Engineer: The target is a DUF4248 domain-containing protein from Bacteroides stercorirosoris: MLFHPFSMKKSELALLYFPESTPAVGTNRLMRWVHSCPPLMEELEAAGYHRSQKLLMSRQVSLIIRHLGDP

The starting nanobody, numbered sequentially like the target, is: QVQLQESGGGLEQAGDSLRLSCAASGLTVSDYGFGWFRQAPGKEREFVAYIARIFGLTYYTNSVKGRFTISRDNAKNTVYLQMNSLKPEDTAVYYCARKSKIGIVSSEEGYDYWGQGTQVTVSS

Computed backbone of the complex, before any changes:
């Protein structure tokens, strides 16, 4: 599988991790993992992350993968 | 059936280098992320290094940054841990493990298959 650490919506990344879920359910599940990992949250915030974002920048996607693993 | 087999451990002196191998069978290494963990006598198993499936994204525990490098060779279906500038504190049994789909990369619970381990001993 080809996976690109390009910008993508939170829901798009979530469906890669949880392909069986709806976008909303998947996003909530992914963000629970993200928010429960303080080192990841620190790096995301330093990279300009805001909880209201729908779109993740490529560095933010890479940080998530680095801390939680590949989808 | 999935199997991971570590090799390359041994007795080294401080400052030496050593490369560990993790040969995989029943899976294709390029399809997964992998981690190395180690367990010193009387200690709990601790995270060492992680390599993601894509773009060679890596993550290391602070004590090994700049000294250890995790890598993969898809042609040999093998994951490696290159260990440079070895210290007595690196003495441990080293385990490779396959990353599960989601989970904290530095936590044992993030991994679903484990090798048997290879002993690395570093004398001063």
């Amino acid at each position: 599988m080809l996976f690109h650490p390009f910008s993508m919506k939170k829901s798009e990344l979530a469906l890669l991790y949880f392909p069986e879920s709806t976008p909303a359910v998947g996003t909530n599940r992914l963000m629970r993992w993200v928010h429960s990992c303080p080192p990841l949250m620190e790096e995301l915030e330093a990279a300009g992350y805001h909880r209201s974002q729908k779109l993740l920048m490529s560095r933010q996607v890479s940080l998530i993968i680095r801390h939680l693993g590949d989808p | 059936q999935v199997q991971l087999q570590e090799s390359g451990g041994g007795l080294e002196q401080a400052g030496d280098s050593l490369r560990l191998s993790c040969a995989a069978s029943g899976l294709t290494v390029s399809d997964y992320g992998f981690g190395w963990f180690r367990q010193a006598p009387g200690k709990e198993r601790e995270f060492v290094a992680y390599i993601a499936r894509i773009f060679g994204l890596t993550y290391y525990t602070n004590s090994v940054k700049g000294r250890f490098t995790i890598s993969r060779d898809n042609a040999k279906n093998t994951v490696y841990l290159q260990m440079n500038s070895l210290k007595p504190e690196d003495t441990a049994v080293y385990y490779c493990a396959r990353k599960s789909k989601i989970g904290i990369v530095s936590s044992e619970e993030g991994y679903d298959y484990w090798g048997q381990g290879t002993q690395v001993t570093v004398s001063s």

Analyst: All structures and outcomes here are computed predictions, and none is a laboratory measurement.

Engineer: What about threonine in place of the binder's Val105? This CDR3 valine rests against target Arg66, His67 and Leu68, pairing backbones with His67.

Analyst: The modelled interaction gets much stronger, making this the current lead. Threonine keeps the backbone pairing and adds hydrogen bonds to the backbones of Arg66 and His67. It probably suits the site by offering a hydroxyl in a valine-sized shape.

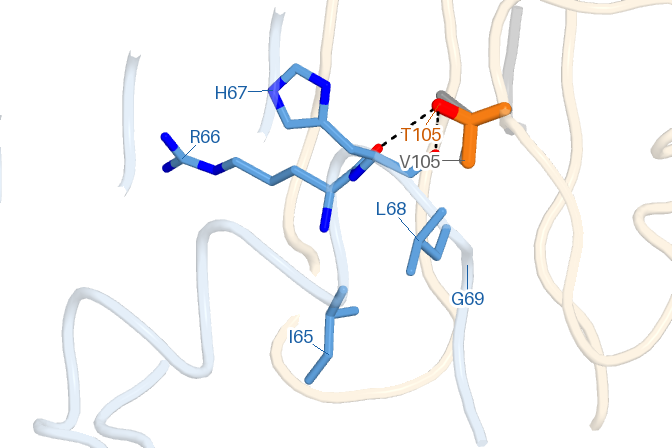
Threonine (orange) in place of Val105 (gray), with target residues Ile65 to Gly69 in blue. In every panel, a dashed line is a polar contact in that particular model; a bond that most other predictions lack is treated as absent in the text.

Engineer: And lysine in place of Ile102, which touches target Tyr17, Phe18, Trp33 and Leu68 from CDR3?

Analyst: That ranks far lower. Lysine only grazes Trp33, and binder Gly103 loses its backbone bond to Leu68. A charged side chain likely fits this hydrophobic patch poorly.

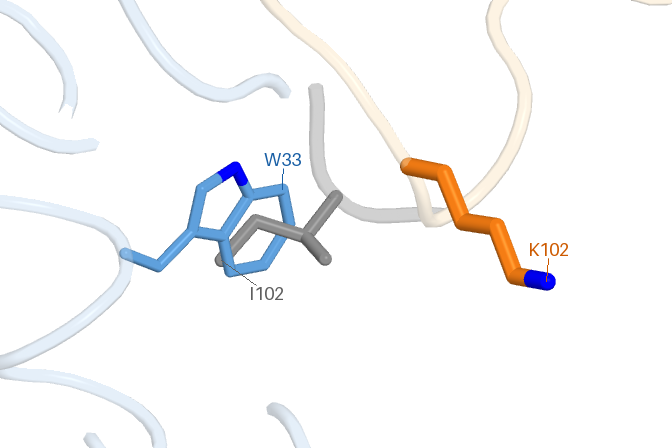
Lysine in place of Ile102 near target Trp33, with the old binder overlaid on the new pose.

Engineer: In CDR2, take phenylalanine in place of Leu57 and arginine in place of Tyr59. The leucine contacts target Ser62 and Ile65, the tyrosine Arg66 and His67.

Analyst: The pair comes out far behind in the prediction. Both new residues keep those partners, but binder Ile102 loses its three aromatic neighbours. That may explain the drop, though neither replacement can be blamed alone.

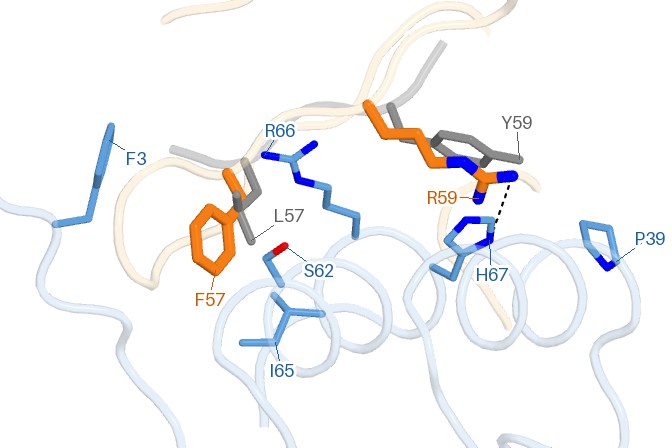
Phenylalanine in place of Leu57 and arginine in place of Tyr59, near target Ser62, Ile65, Arg66 and His67.

Engineer: Phe55 in CDR2 lies against target Phe3, Pro5 and Ile65. What does serine in its place do?

Analyst: It is expected to hurt considerably. Serine hydrogen-bonds to target Asp70, but the ring's contacts disappear, and binder Leu57 leaves Ser62 and Ile65. The polar gain apparently cannot repay the lost packing.

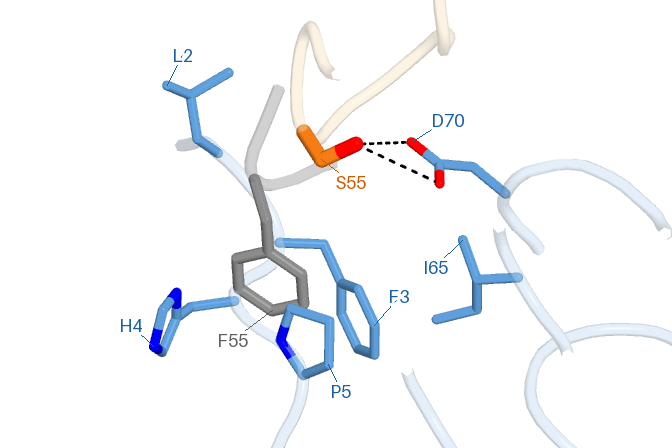
Serine in place of Phe55, near target Phe3, Pro5, Ile65 and Asp70.

Engineer: Consider aspartate in place of that same Phe55, plus serine in place of Gly33, a CDR1 residue that hardly reaches target Asp70.

Analyst: This design ranks lower. Ser33 hydrogen-bonds to Asp70 and binder Arg53 gains a salt bridge to it, but Asp55 finds no lasting partner and Leu57 again loses its contacts. Lost hydrophobic packing is a plausible cause, though the two effects aren't separated.

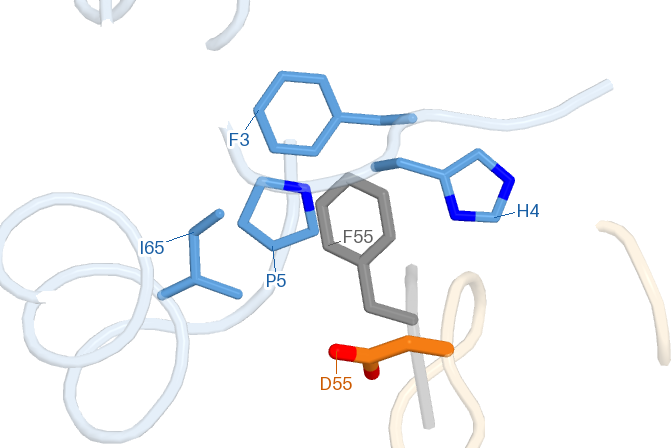
Aspartate in place of Phe55, near target Phe3, His4, Pro5 and Ile65.

Engineer: How about leucine in place of Phe55, facing the same target residues?

Analyst: The modelled interaction gets much weaker. Leucine still touches Phe3, Pro5 and Ile65, so the contacts don't explain it. The ring's size or flatness may matter.

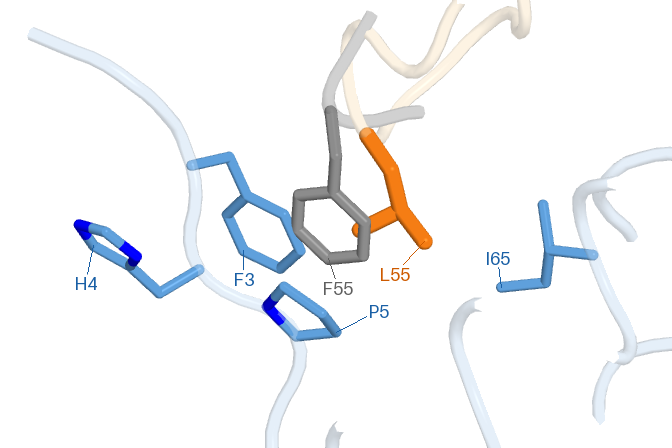
Leucine in place of Phe55, near target Phe3, His4, Pro5 and Ile65.

Engineer: Take phenylalanine in place of Tyr50 with valine in place of Ile102. Tyr50, in CDR2, touches target Gly69 and hydrogen-bonds to Asp70's backbone and side chain, while Ile102 covers the aromatic patch.

Analyst: Together they rank far lower. Phe50 keeps only Gly69, Val102 merely brushes Trp33, and the binder shifts, losing Gly103's backbone bond. Both the missing hydroxyl and the shorter side chain could contribute.

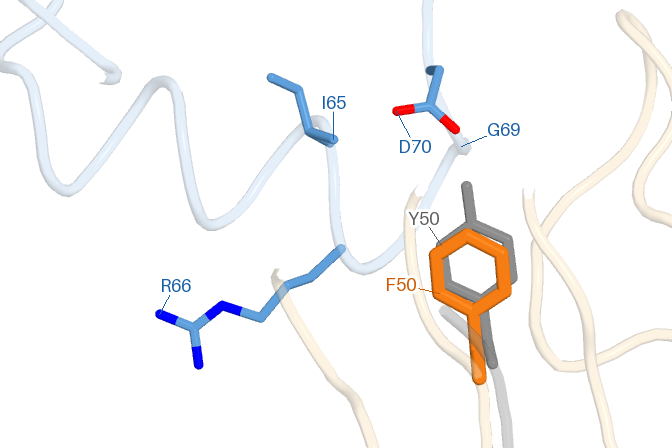
Phenylalanine in place of Tyr50, near target Ile65, Arg66, Gly69 and Asp70.

Engineer: And phenylalanine in place of Tyr50 alone, removing the hydroxyl that meets Asp70?

Analyst: It comes out behind in the prediction, though by less. The ring stays against Gly69 without bonding to Asp70. That suggests the hydroxyl matters, and that valine at 102 adds its own cost.

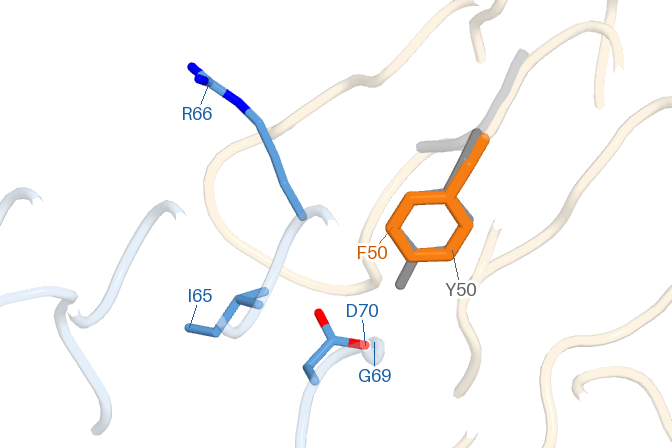
Phenylalanine in place of Tyr50, with target Gly69 and Asp70 nearby.

Engineer: What of isoleucine in place of both Leu57 and Gly103? The leucine meets target Ser62 and Ile65, and the glycine pairs backbones with Leu68.

Analyst: That ranks far lower. The binder has no reliable predicted placement, so contacts cannot say which replacement is responsible.

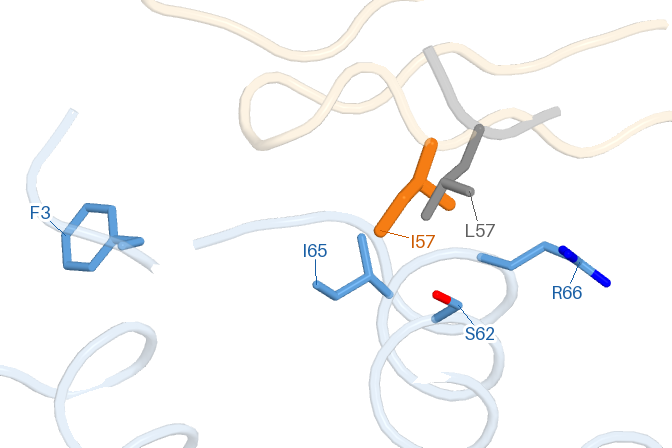
Isoleucine in place of Leu57, near target Phe3, Ser62, Ile65 and Arg66.

Engineer: Suppose the only change is tyrosine in place of Gly103, at that backbone bond to Leu68.

Analyst: It is expected to hurt badly, and the placement is again uncertain. Both bulky replacements fit the idea that this position has little room, or needs glycine's backbone flexibility.

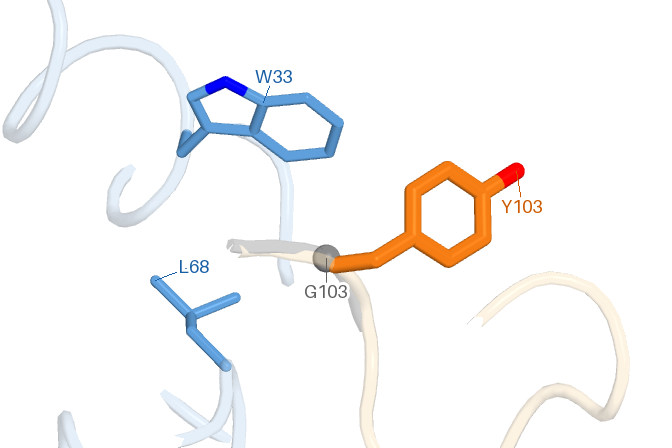
Tyrosine in place of Gly103, near target Trp33 and Leu68.

Engineer: How about lysine in place of Arg53 and leucine in place of Ile104? The CDR2 arginine contacts target Asp70 and hydrogen-bonds to Pro71's backbone, and the CDR3 isoleucine touches Cys37.

Analyst: The modelled interaction gets weaker. Lys53 keeps Asp70 but loses Pro71, while Leu104 retains Cys37. Binder Ile102 also loses its aromatic partners, which either replacement might cause.

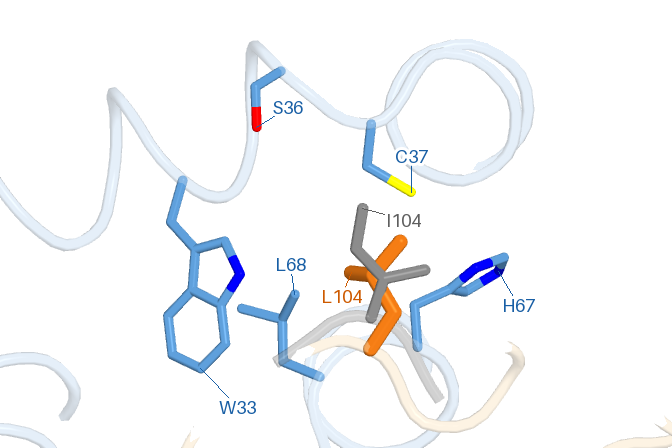
Leucine in place of Ile104, near target Trp33, Cys37, His67 and Leu68.

Engineer: Take isoleucine in place of Leu57, beside target Ser62 and Ile65, with valine in place of Ile104, beside Cys37.

Analyst: This comes out ahead in the prediction, and both join Thr105 in the current lead. Ile57 keeps its partners and adds target Arg66, whereas Val104 only skims the surface. The extra packing may help, but the credit belongs to the pair. It also points to Ile103 as the likelier problem in the earlier double-isoleucine design.

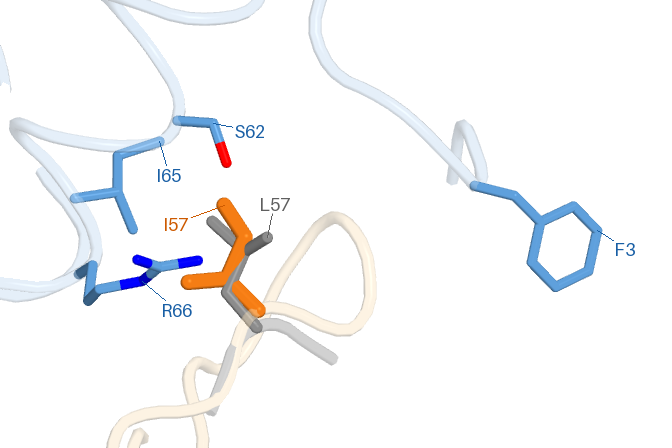
Isoleucine in place of Leu57, with target Ser62, Ile65 and Arg66 nearby.

Engineer: What happens with arginine in place of Tyr50, the hydrogen-bond partner of target Asp70?

Analyst: The design ranks far lower, with no dependable binding arrangement. Although arginine could in principle pair with aspartate, tyrosine's rigid ring and hydroxyl probably suit the geometry better.

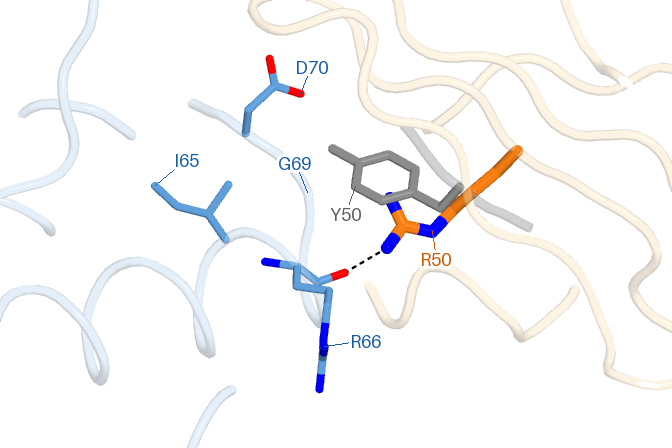
Arginine in place of Tyr50, near target Ile65, Arg66, Gly69 and Asp70.

Engineer: And threonine in place of Ile57, which now lies across target Ser62, Ile65 and Arg66?

Analyst: The modelled interaction gets much weaker. Threonine retains only a faint contact with Ile65. It branches like isoleucine but is probably too short and polar to cover this surface.

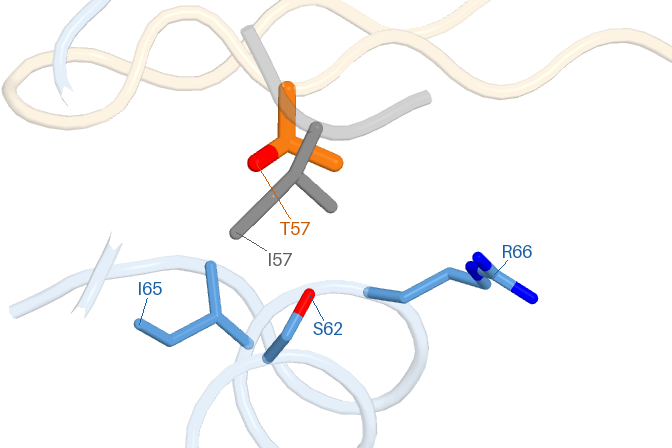
Threonine in place of Ile57, near target Ser62, Ile65 and Arg66.

Engineer: Binder Thr105 bonds to the backbones of Arg66 and His67 and touches Leu68. How does leucine fare in its place?

Analyst: It falls far behind in the prediction, leaving no trustworthy pose to inspect. Leucine lacks the hydroxyl and is larger than threonine or valine, so lost bonding and crowding are both plausible.

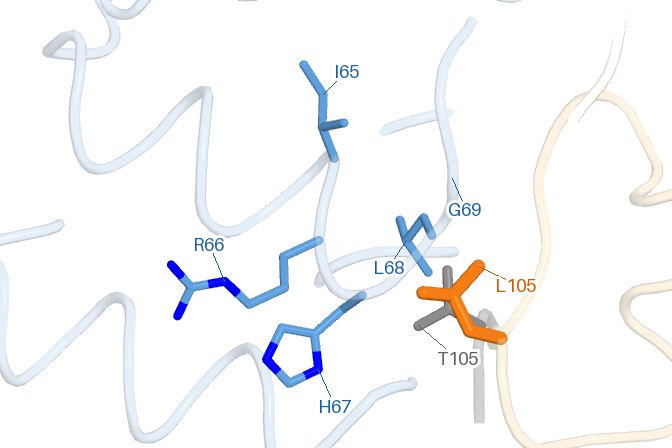
Leucine in place of Thr105, near target Arg66, His67 and Leu68.

Engineer: What about threonine in place of Ile54 in CDR2? The isoleucine's only steady contact is a hydrogen bond from its backbone to target Asp70.

Analyst: It is expected to help, and enters the current lead. Threonine keeps that bond, adds others to Asp70 and the backbone of target Phe3, and nestles against Phe3, Pro5 and Ile65. Binder Phe55 gives up target His4 and Pro5, a loss the new bonds and packing seem to outweigh.

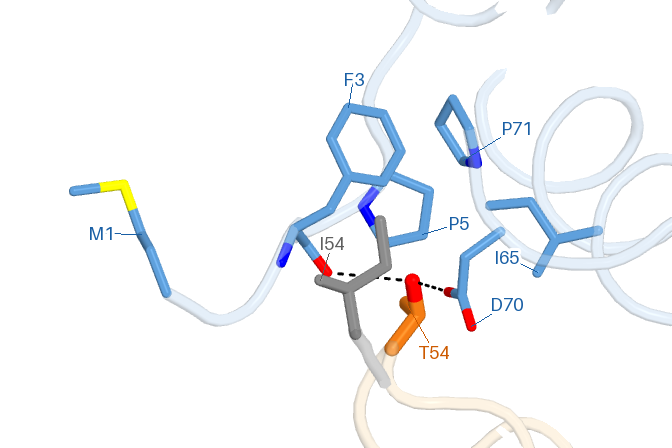
Threonine in place of Ile54, near target Phe3, Pro5, Ile65 and Asp70.

Engineer: Which design ranks highest overall?

Analyst: The one carrying Thr54, Ile57, Val104 and Thr105. It ranks far above the start and has a confidently predicted interface: QVQLQESGGGLEQAGDSLRLSCAASGLTVSDYGFGWFRQAPGKEREFVAYIARTFGITYYTNSVKGRFTISRDNAKNTVYLQMNSLKPEDTAVYYCARKSKIGVTSSEEGYDYWGQGTQVTVSS

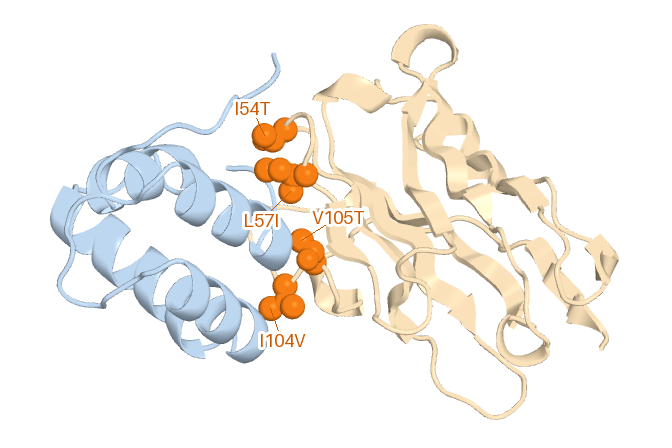
The final complex, with the target pale blue, the binder pale orange and side chains that differ from the start as orange spheres.

Engineer: So what does this target want from a binder?

Analyst: The predictions favor CDR2 and CDR3 gripping the target's end, from Ile65 to Pro71. On the binder, they favor small hydroxyl-bearing threonines at 54 and 105 to reach the target's backbone, and hydrophobic isoleucines at 57, over Ile65, and 102, on the aromatic patch. Binder Arg53 and Tyr59 add side-chain contacts, while Thr58 and Gly103 supply backbone bonds.

They also favor keeping Tyr50 and Phe55, although neither is among the final design's main contacts. They argue against bulk at 103 or 105, a charged or shorter residue at 102, a small polar one at 57, and losing either Tyr50's hydroxyl or Phe55's ring.